# Editing a minibinder against a Jatrophihabitans cupin

The target is a cupin domain-containing protein from Jatrophihabitans.

Target sequence: MRIIHGSGMSTIMASPANFTGRVWRTDYLQPPDLDHLAGSKFLYEPGARSFWHMHEREQAIVGVYGNGLVSWEGLQVPAELRAGDWWHVEPGVPHWHGASPTSAFAHLAVTAGGPTIWLHEVSESDYRASPPTGHDADSPA

Starting binder: SEEERAALLAELRELYSEFVEQAADAKAFIKKLGEKAGGEKRERYAKILERQMKWSAEVIERLERGIEKLAQ

In silico complex, binder last:
Amino acid sequence: MRIIHGSGMSTIMASPANFTGRVWRTDYLQPPDLDHLAGSKFLYEPGARSFWHMHEREQAIVGVYGNGLVSWEGLQVPAELRAGDWWHVEPGVPHWHGASPTSAFAHLAVTAGGPTIWLHEVSESDYRASPPTGHDADSPA
Amino acid sequence: SEEERAALLAELRELYSEFVEQAADAKAFIKKLGEKAGGEKRERYAKILERQMKWSAEVIERLERGIEKLAQ
């Protein structure tokens, strides 16, 4: 059992193979193999987002700063993920997450192990497919 | 400059290798998910795989052309 002190961890730019725009990641839980938890923090500049991807196992995404946009297979338009919100990501479900076009966003990601499977880039049209200006009760939290 | 060209070429080669490896991993994993899944889920994973393979092939082809052009 150990405490991992965040102040000692390096932040690197996330790969452009997996992210659109400037995204910075800090890896806190760096497992020796795919049978252990992986834990990271991601910081998105405005307009930046991940590609579509999925995980072999469960993931928790927790908003830390700003307002994010998220989506998953079957969702019509991106949903908002705010600081303090928790998002349970199911295994084998394609999804993406990122910042809004006008503000930065940061979140934690803890994955129950297993690989991340990268799919394809999120197009500008899909990224900007926002709900109507009115409040919509069907928007996920 | 020649230094800028060399740095860009190195970046493209690294991206190329990363995309090739990721495509192979995705293909193997999605196929495994489809084999374990039944009914409608199996067909969904087949469509996901087809889309991923098409996209990966397009990206890899573009990277190959870019690398070839810069290497001349």

All structures and changes in binding described here are computed predictions, not measurements.

## Along the binder's first helix

What do L15N and F29L do to the starting design, our first baseline? Binder L15 rests on target P16 and A17, and binder F29 on target M54, E56, P115 and I117.

Prediction: The calculation strongly disfavors this mutant and finds no reliable pose. Both edits probably give up hydrophobic contact.

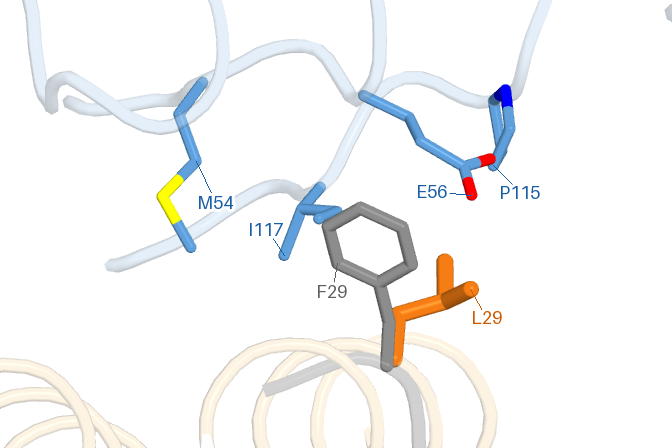
Binder edit F29L beside target M54, E56, P115 and I117, with the old side chain gray, the new one orange and the target blue. In every panel, a dashed line is a polar contact in that particular model; the description keeps to bonds found in a majority of the models.

What about A26S with L33K? Binder A26 grazes target I117 and W118, while binder L33 brushes target M54 and G92.

Prediction: Binding is expected to be much weaker, with no convincing placement. Polar groups may be costly beside this largely hydrophobic surface.

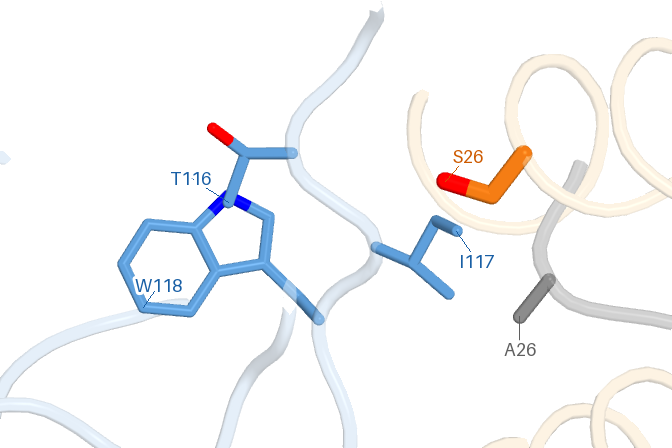
A26S near target T116, I117 and W118.

How does Q22L fare? Binder Q22 hydrogen-bonds to target N18 and lies against target W118.

Prediction: This single edit is predicted to be very harmful, leaving the pose uncertain. Leucine cannot make the hydrogen bond, a likely cause.

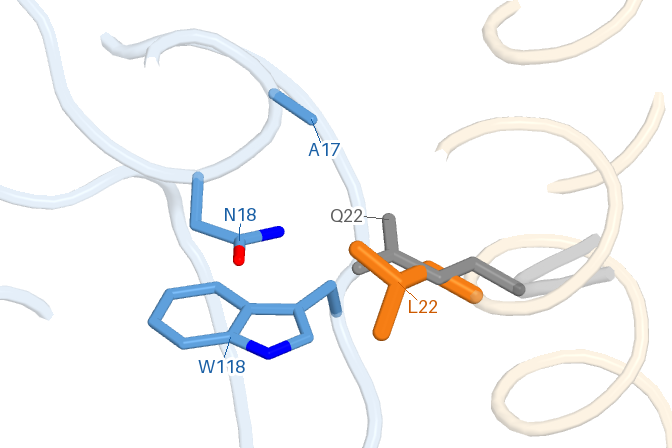
Q22L with target A17, N18 and W118.

What happens with L15I and A26G? The binder's leucine contacts target P16 and A17, and its alanine skims target I117 and W118.

Prediction: The mutant is predicted to bind far more weakly, without a dependable pose. Isoleucine's different branching may fit poorly, or glycine may loosen the helix.

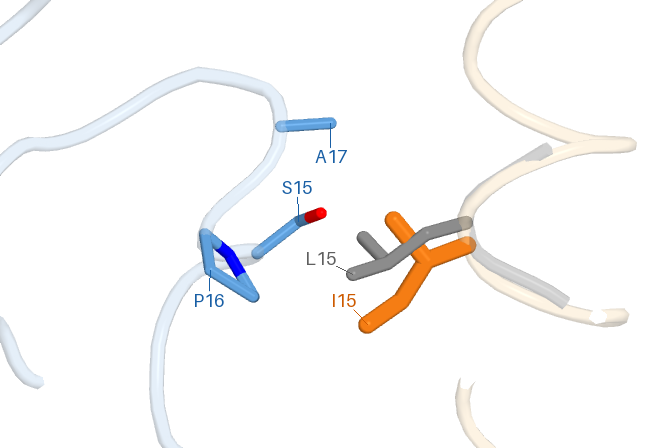
L15I beside target S15, P16 and A17.

And Q22E with F29M? Binder Q22 meets target N18 and W118, while binder F29 covers target M54, E56, P115 and I117.

Prediction: The pair is heavily disfavored by the calculation, and no trustworthy complex emerges. Glutamate cannot donate a hydrogen bond as glutamine can, and methionine lacks a flat ring. Either could matter.

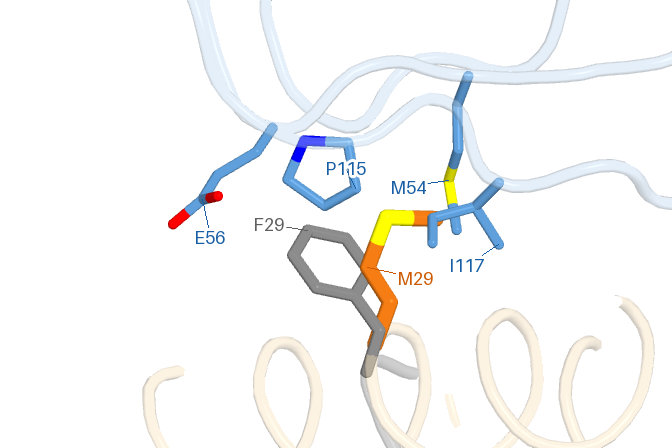
F29M among target M54, E56, P115 and I117.

What does F29Y do alone? It adds a hydroxyl to the binder ring that touches target M54, E56, P115 and I117.

Prediction: The mutant is predicted to bind more tightly and becomes the baseline. Y29 keeps target P115 and I117 but leaves M54 and E56. A ring with a polar tip may suit this partly charged site, though the contacts do not explain the gain.

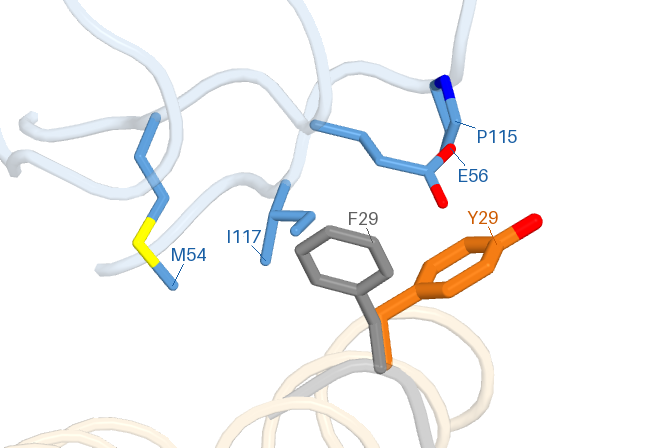
F29Y with target M54, E56, P115 and I117.

## Across both helices

What follows from R13K and R44K? Binder R13 has no lasting target contact, while binder R44 forms a salt bridge with target E73.

Prediction: Weaker binding is predicted, so both arginines stay. K13 makes no steady contact, and K44 keeps the bridge and leans on E73. Binder L33 gains contact with target M54, but binder R51 loses a hydrogen bond to target H120, which may contribute to the decline.

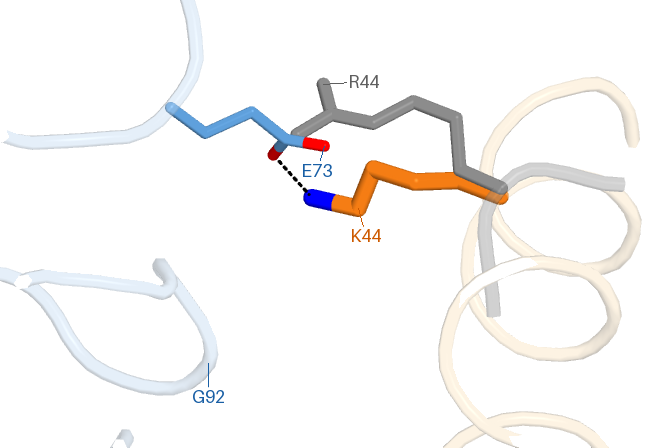
R44K near target E73 and G92.

How do F19Y and A26V fare? Binder F19 sits against target A17 and F51, and binder A26 just reaches target I117 and W118.

Prediction: They are predicted to be very harmful, with no credible pose. Both add bulk, so crowding is plausible at either site.

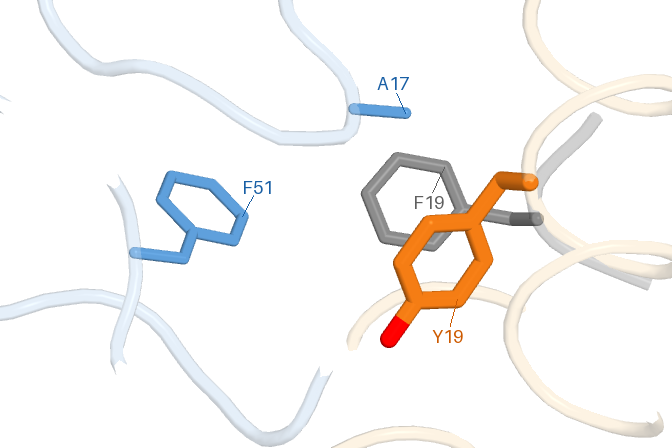
F19Y beside target A17 and F51.

What about F19M with Q22N? The binder's phenylalanine touches target A17 and F51, and its glutamine engages target N18 and W118.

Prediction: The calculation favors this mutant, which becomes the baseline. M19 touches only A17, while N22 keeps both the N18 hydrogen bond and the W118 contact. A shorter amide and a flexible methionine may seat the helix better, but neither edit can be credited alone.

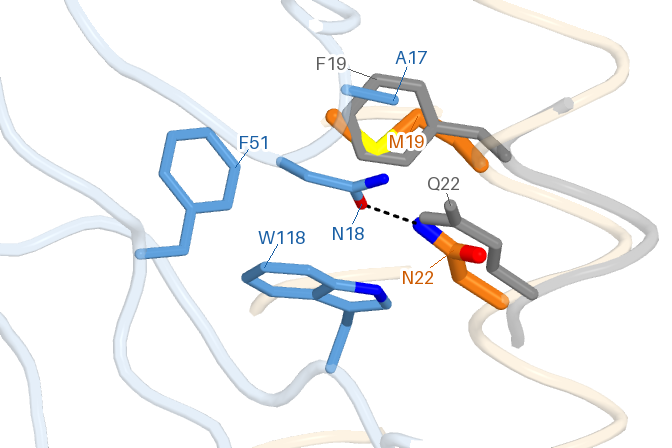
Q22N and F19M with target A17, N18, F51 and W118.

What do K32R and E58P do? Neither binder K32, in the first helix, nor binder E58, in the second, touches the target steadily.

Prediction: Tighter binding is expected, and both edits enter the baseline. R32 forms a salt bridge with target E56, while P58 makes no steady contact. Binder Y45 loses its hydrogen bond to target G92's backbone, and binder W55 leaves target L119. The bridge may outweigh those losses, though proline, which tends to bend helices, could also play a part.

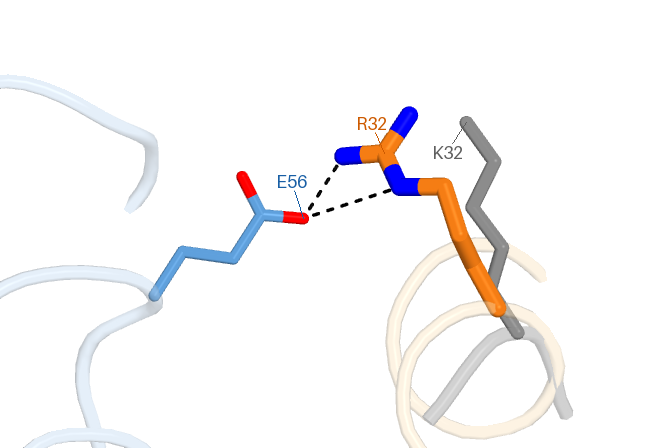
K32R and target E56.

Does K47R change anything? Binder K47, in the second helix, has no persistent partner on the target.

Prediction: The edit is predicted to be harmless but no real gain, so the baseline keeps lysine. Arginine preserves the charge and finds no partner either.

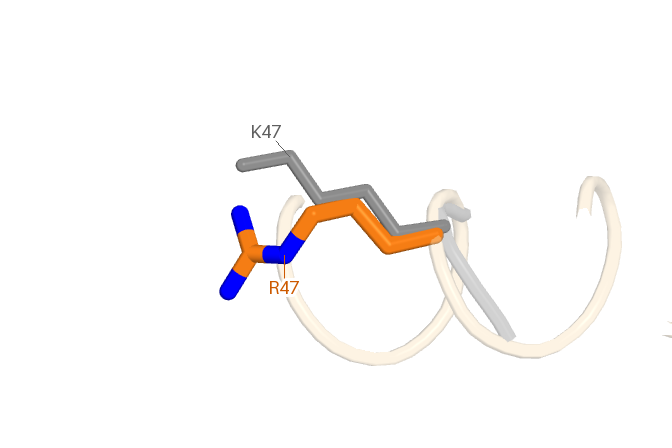
K47R, with no target residue close enough to draw.

What happens with M19F and M53E? Binder M19 touches target A17, while binder M53 has no regular target contact.

Prediction: This mutant is predicted to bind more weakly. F19 regains target F51 alongside A17, E53 finds no steady partner, and binder Y45 slips off target G92. Restoring the F51 contact is apparently not enough, although the glutamate could be responsible.

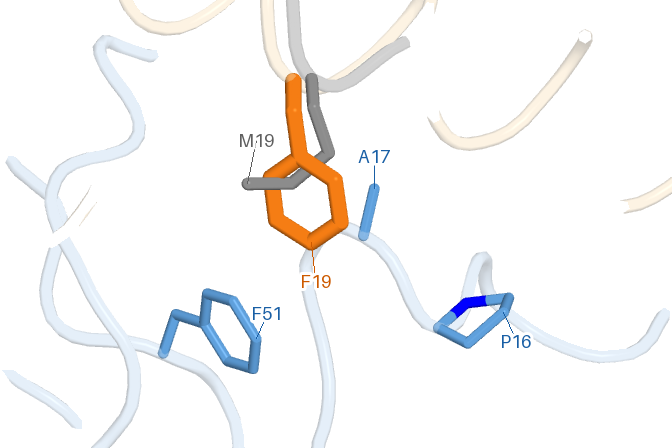
M19F near target P16, A17 and F51.

## The second helix and target residues 119 and 120

How does I48G fare? Binder I48 nestles against target P94 and L119.

Prediction: It is predicted to be very harmful, and the binder shifts. G48 only grazes target M54, I117 and L119. Binder E18 and M19 leave target A17, while binder Y29 trades target I117 for L34 and E56, hydrogen-bonding to the latter. The isoleucine probably acts as a hydrophobic anchor.

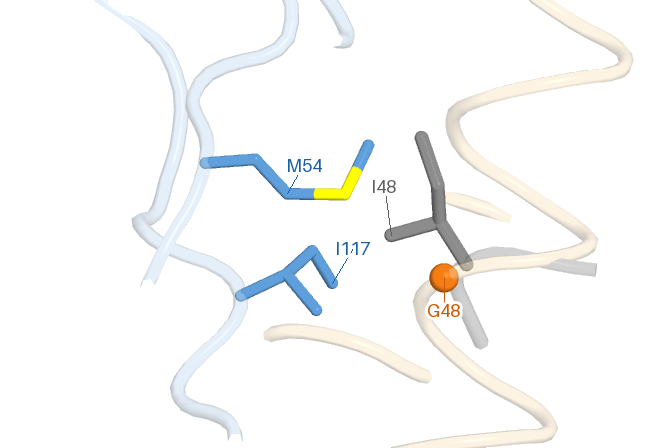
I48G with target M54 and I117.

What about R32H with Q52F? Binder R32 pairs with target E56. Binder Q52 rests on target L119 and hydrogen-bonds to its backbone.

Prediction: The calculation strongly disfavors the mutant and cannot place it reliably. Histidine is shorter and usually uncharged, and phenylalanine's ring cannot make that hydrogen bond, so both polar links are probably lost.

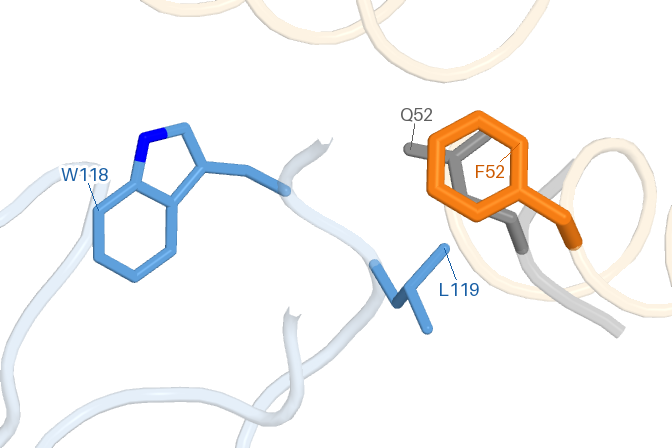
Q52F beside target W118 and L119.

What do E21D and R51E do? Binder E21 has no steady target contact, while binder R51 lies against target H120.

Prediction: Binding is expected to weaken. D21 finds no partner, and E51 hardly reaches H120. Binder R44 gains packing against target E73, but binder Y45 leaves target M54 and binder Q52 loses its backbone hydrogen bond. A negative charge near target E121 may be unwelcome, though the edits are not separated.

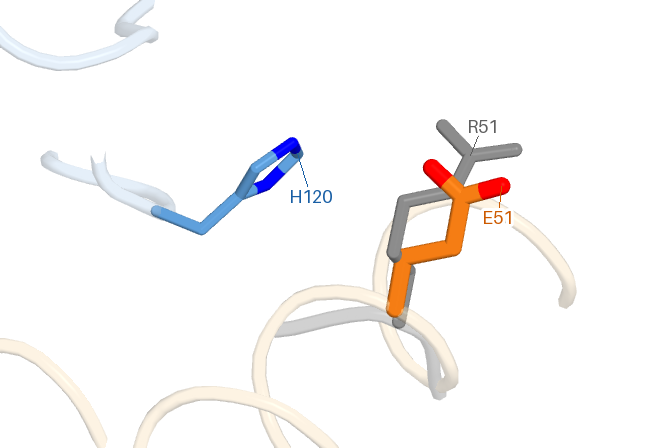
R51E next to target H120.

And Q52G alone? The binder's glutamine contacts target L119 and hydrogen-bonds to its backbone.

Prediction: The mutant is predicted to bind far more weakly and adopts a different pose. G52 merely brushes target M54 and L119. Losing the side chain likely removes a grip that positions the helix, and glycine may destabilize the helix too.

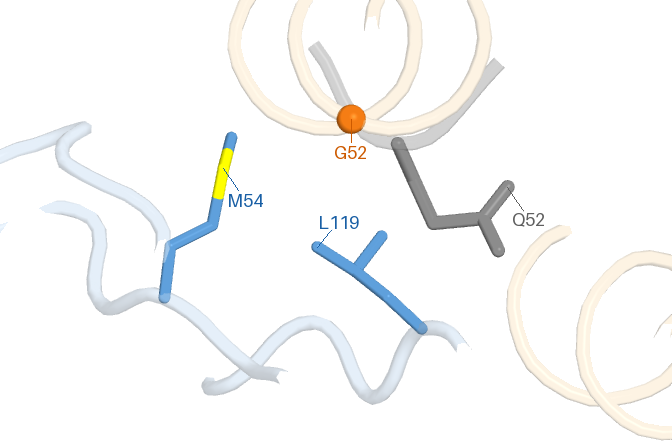
Q52G with target M54 and L119.

## What this target wants

The best design carries F19M, Q22N, F29Y, K32R and E58P. It is predicted to bind far more tightly than the start, with a confidently modelled interface.

Final binder: SEEERAALLAELRELYSEMVENAADAKAYIKRLGEKAGGEKRERYAKILERQMKWSAPVIERLERGIEKLAQ

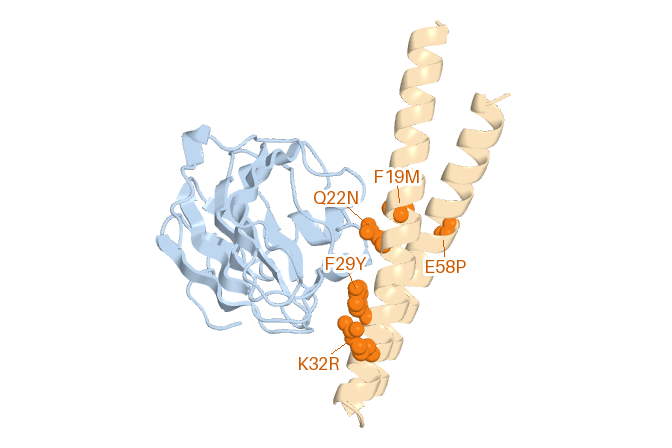
The final complex, with the target pale blue, the binder pale orange and the changed side chains as orange spheres.

On the binder's first helix, the predictions favor an amide at 22 for target N18 and W118, and tyrosine at 29 for target P115 and I117. Paired edits also point to methionine at 19 and to arginine at 32, facing target E56. Binder L15 and E18 hold the target's S15–A17 loop, and binder I30 covers target M54 and I117.

On the second helix, they favor hydrophobic bulk at 48 for target P94 and L119, and glutamine at 52 for L119's backbone. Binder R44 pairs with target E73, binder Y45 meets target M54 and G92, and binder R51 and W55 flank target H120.

The clearest edits to avoid are leucine at 22 and glycine at 48 or 52. The calculation also disfavors every mutant that alters binder L15 or A26, or removes the ring at 29, though each of those includes a second edit.